# Fitting a nanobody to the small subunit of diol dehydratase-reactivating factor

The surface covered by this nanobody was a largely hydrophobic patch of loops, strands and a little helix on the small subunit of diol dehydratase-reactivating factor from *Klebsiella michiganensis*. All structures and outcomes described here were computed from models of the interface, not measured.

Target sequence: MNGNHSAPAIAIAVIDGCDGLWREVLLGIEEEGIPFRLQHHPAGEVVDSAWQAARSSPLLVGIACDRHMLVVHYKNLPASAPLFTLMHHQDSQAHRNTGNNAARLVKGIPFRDLNSEATGEQQDE

Starting nanobody: QLQLVESGGGLVQAGGSMRLSCAASRNVNYFYMGWHRQAPGKQRELVAKIVGSLITYADSVKGRFTISRDNTKNTVYLQMNSLKVEDTAVYYCAALDLTDLDLYWGQGTQVTVSS

Each round tested substitutions against the baseline, the best design up to that point.

## Round 1: L96I

Leu96, in the binder's CDR3, rested against target Tyr74. With isoleucine, predicted affinity probably fell, so leucine stayed. Ile96 reached target Leu77 as well as Tyr74, but binder Leu103 lost Leu77, suggesting that the new contact came at a neighbor's expense.

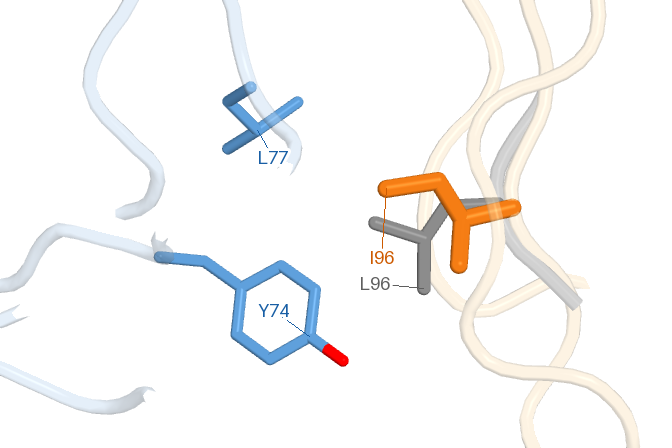
L96I beside target Tyr74 and Leu77, with the old side chain gray, the new one orange and target residues blue. The close-ups each come from a single predicted structure, whose polar contacts are dashed; the description keeps to bonds found in a majority of the models.

## Round 2: L101I

Leu101 of CDR3 touched target Tyr74, and its backbone hydrogen-bonded to Tyr74 and Asn76. The calculation had no clear preference, and the baseline stood. Ile101 lost the Asn76 bond but preserved the Tyr74 interactions, which may have been enough.

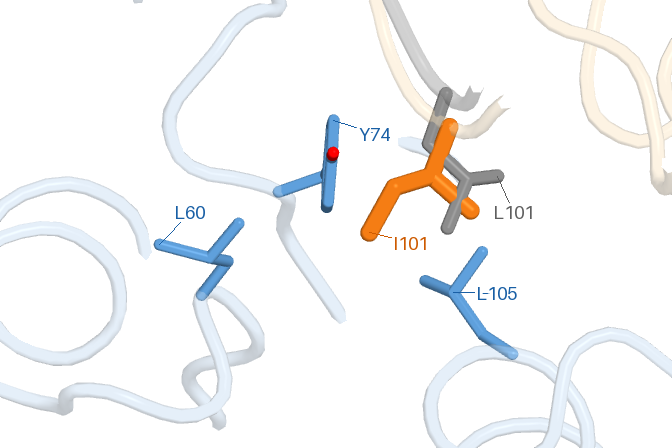
L101I with target Leu60, Tyr74 and Leu105.

## Round 3: F31A

In CDR1, Phe31 lay against target Leu105 and Phe111. The alanine variant was a better predicted binder and became the baseline. Ala31 touched only Phe111, and no contacts were gained, so the ring may have been too bulky for this site.

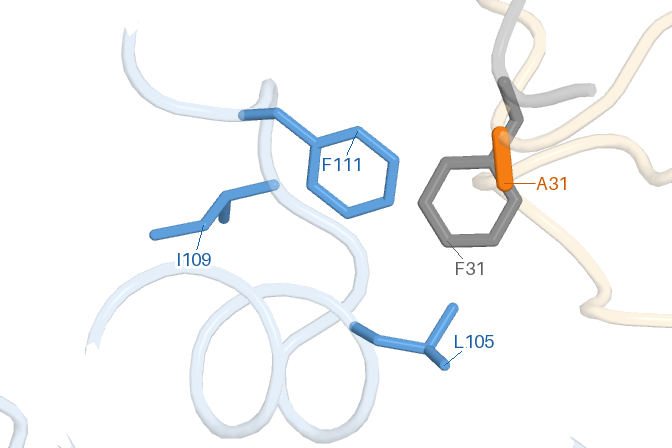
F31A with target Leu105, Ile109 and Phe111.

## Round 4: V28A, L98F and D102E

Val28 of CDR1 had no consistent target contact, while in CDR3 Leu98 touched target Gly108 and Asp102 grazed target Asn76. Predicted affinity rose, and all three substitutions were carried forward.

Phe98 lay along the target loop of Gly108, Ile109, Pro110 and Phe111, whereas Ala28 and Glu102 added no contacts. The ring was a plausible source of the gain, but this round alone could not separate the three.

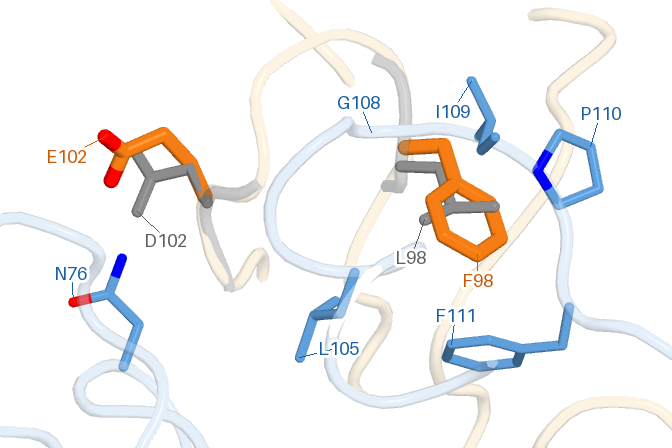
L98F and D102E with target Asn76, Leu105 and Gly108 through Phe111.

## Round 5: F98L

This substitution removed the binder's Phe98 ring from the target's 108–111 loop while retaining Ala28 and Glu102. The calculation disfavored it, so Phe98 was kept.

Leu98 reached the same loop and also target Leu105, but binder Leu101 lost its packing against Tyr74 and its bond to Asn76. The reversal isolated a benefit from phenylalanine, perhaps because a flat ring fitted the loop without disturbing the rest of CDR3.

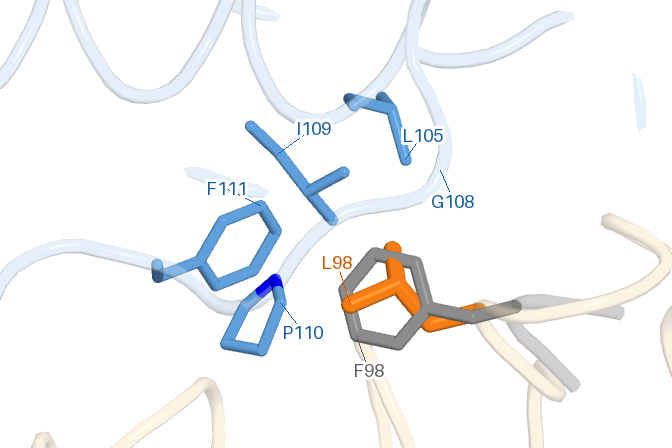
F98L with target Leu105 and Gly108 through Phe111.

## Round 6: T99S

Thr99 of CDR3 made no lasting contact with the target. Predicted affinity was essentially unchanged, and threonine remained. Serine found no partner either, so the missing methyl group probably mattered little.

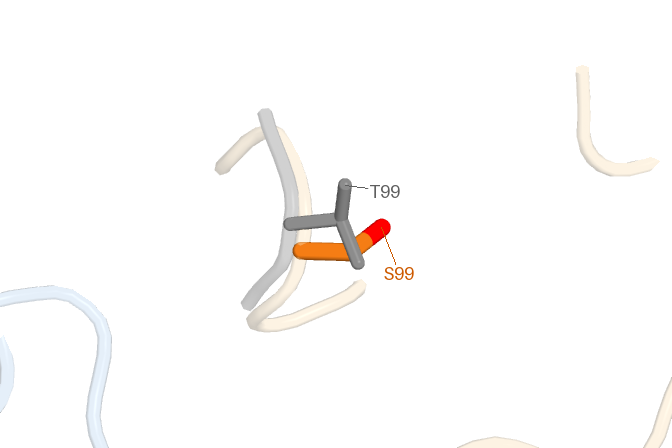
T99S, with no target residue near enough to draw.

## Round 7: F98R

Arginine replaced the binder's Phe98 against the target's 108–111 loop. It gave a poorer predicted binder and was discarded. Arg98 covered the loop and hydrogen-bonded to the Ile109 backbone, while binder Leu101 again lost its bond to Asn76. The new bond may not have repaid the cost of placing a flexible, charged side chain on a nonpolar surface.

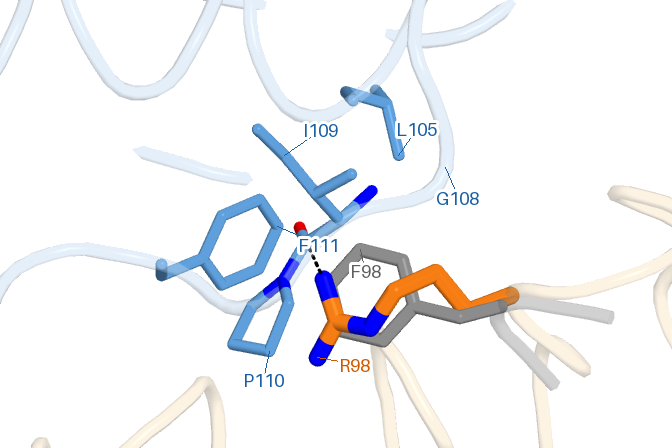
F98R with target Leu105 and Gly108 through Phe111.

## Round 8: L103M

Leu103 of CDR3 sat against target Asn76, Leu77 and Pro78. Methionine was neither favored nor disfavored, leaving the baseline in place. Met103 lost Pro78, but new hydrogen bonds elsewhere, including those between binder Ser53 and target Asp113, may have compensated.

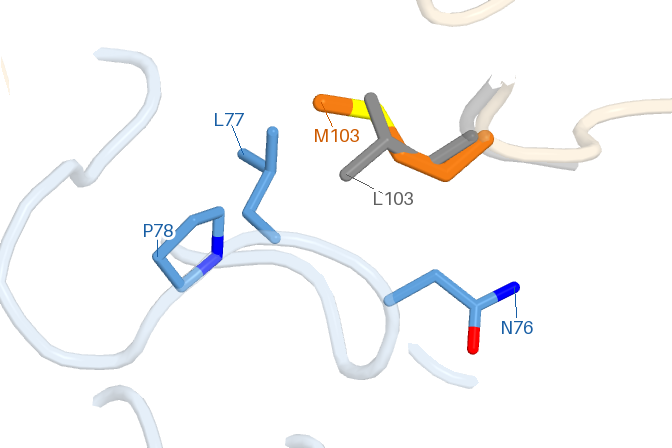
L103M with target Asn76, Leu77 and Pro78.

## Round 9: D97A

Asp97 of CDR3 had no regular partner on the target. Alanine was favored by the calculation and joined the baseline. Ala97 had no partner either, so the contacts did not explain the gain. Removing a charge beside the binder's hydrophobic Leu96 and Phe98 was one possible cause.

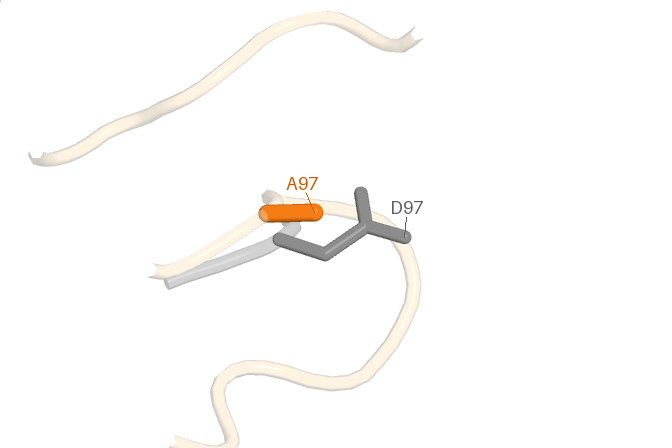
D97A, with no target residue close enough to show.

## Round 10: L54S

In CDR2, Leu54 leaned on target Phe84 and Leu114. The serine variant was a comparable predicted binder and was not adopted. Ser54 gave up that packing, while binder Arg69 formed a salt bridge with target Glu125. Either the packing contributed little or the bridge offset its loss.

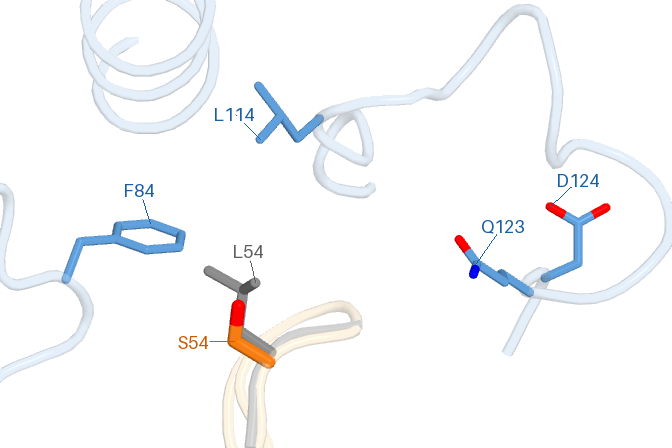
L54S with target Phe84, Leu114, Gln123 and Asp124.

## Round 11: A31Y

Ala31 of CDR1 touched only target Phe111. With tyrosine, predicted affinity fell sharply, and alanine was retained.

Tyr31 contacted target Leu105, Gly108, Ile109 and Phe111 and hydrogen-bonded to the backbones of Arg104, Gly108 and Ile109. However, the nanobody shifted, and its Phe98 lost Gly108 and Phe111. Together with round 3, this suggested that an aromatic ring here crowded the interface, whatever contacts it made.

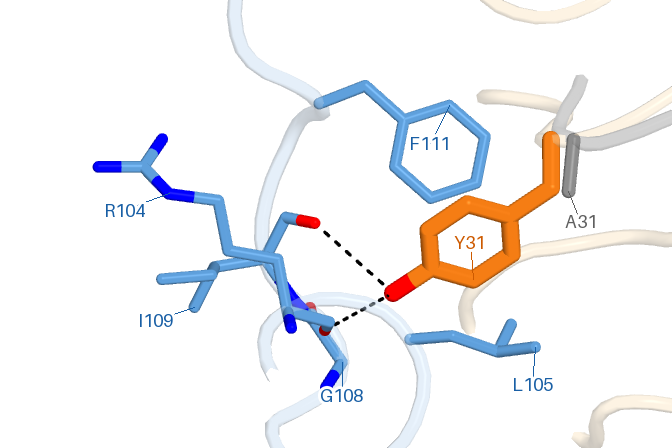
A31Y with target Arg104, Leu105, Gly108, Ile109 and Phe111.

## Round 12: M33T, L96I and A97V

Of these binder residues, only Leu96 consistently touched the target, at Tyr74. The combination was disfavored, and none of it was kept. Thr33 and Val97 stayed out of regular contact. Ile96 again added target Leu77, while binder Leu101 lost its Tyr74 packing and Leu103 lost Pro78. The β-branched side chains may have disturbed CDR3, though no single substitution could be blamed.

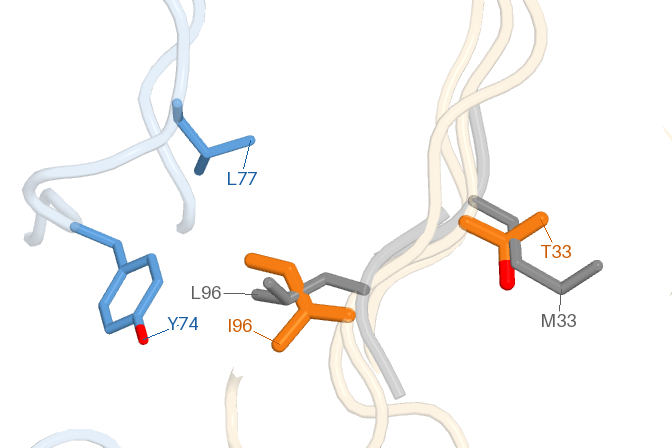
L96I and M33T with target Tyr74 and Leu77.

## Round 13: S53V

Ser53 of CDR2 had no persistent target contact in the baseline. Predicted affinity held about level, so serine stayed. Val53 brushed target Asp113, Leu114 and Thr119, probably too lightly to matter.

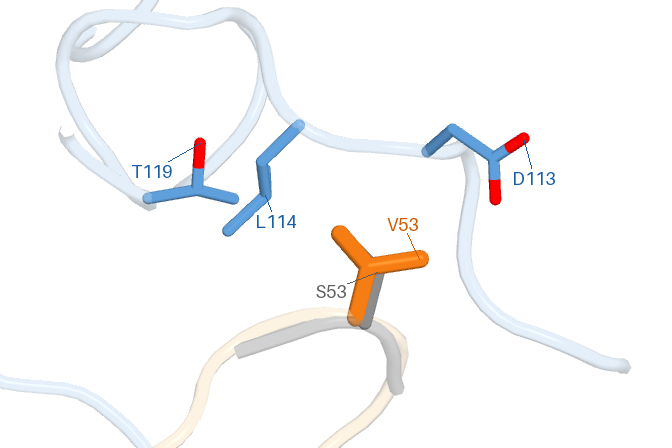
S53V with target Asp113, Leu114 and Thr119.

## Round 14: K49F

Lys49 of CDR2 donated a hydrogen bond to the backbone of target Pro82. Phenylalanine made a far poorer predicted binder and was rejected. Its ring touched target Ala81 but could not supply the bond, which likely left the backbone carbonyl without a partner.

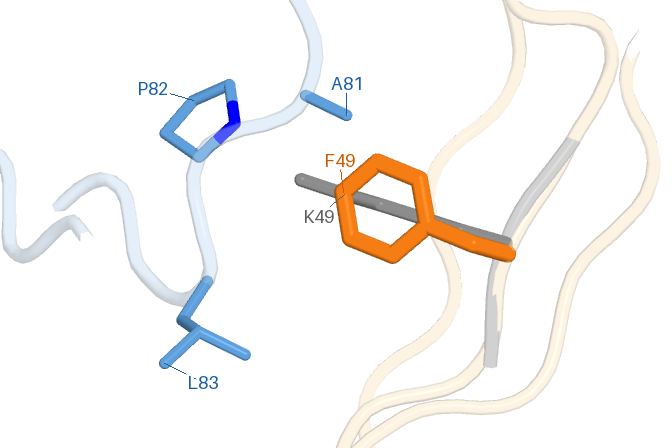
K49F with target Ala81, Pro82 and Leu83.

## What the target wants from a binder

The best design carried V28A, F31A, D97A, L98F and D102E. It was a far better predicted binder than the starting nanobody, with a confidently modelled interface.

Final nanobody: QLQLVESGGGLVQAGGSMRLSCAASRNANYAYMGWHRQAPGKQRELVAKIVGSLITYADSVKGRFTISRDNTKNTVYLQMNSLKVEDTAVYYCAALAFTDLELYWGQGTQVTVSS

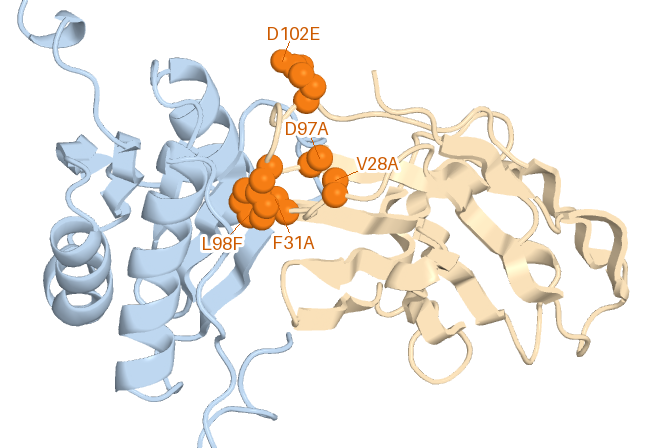
The final complex, with the target pale blue, the binder pale orange and side chains that differ from the start as orange spheres.

The predictions favored phenylalanine at binder position 98 along the target's 108–111 loop, a small side chain at 31 beside Phe111, and lysine at 49 to bond with the Pro82 backbone. They also preferred alanine to aspartate at 97. Binder Tyr32, Leu96, Leu101, Leu103 and Trp105 supplied hydrophobic cover for the target's 74–78 stretch, and Val51 for Leu83, Phe84 and Phe111, although positions 32, 51 and 105 were never varied. Positions 53, 54, 99, 101 and 103 tolerated the substitutions tried.

The calculation disfavored aromatic bulk at 31, leucine or arginine at 98, phenylalanine at 49 and probably isoleucine at 96. Extra contacts from one side chain did not raise predicted affinity when its CDR3 neighbors lost theirs.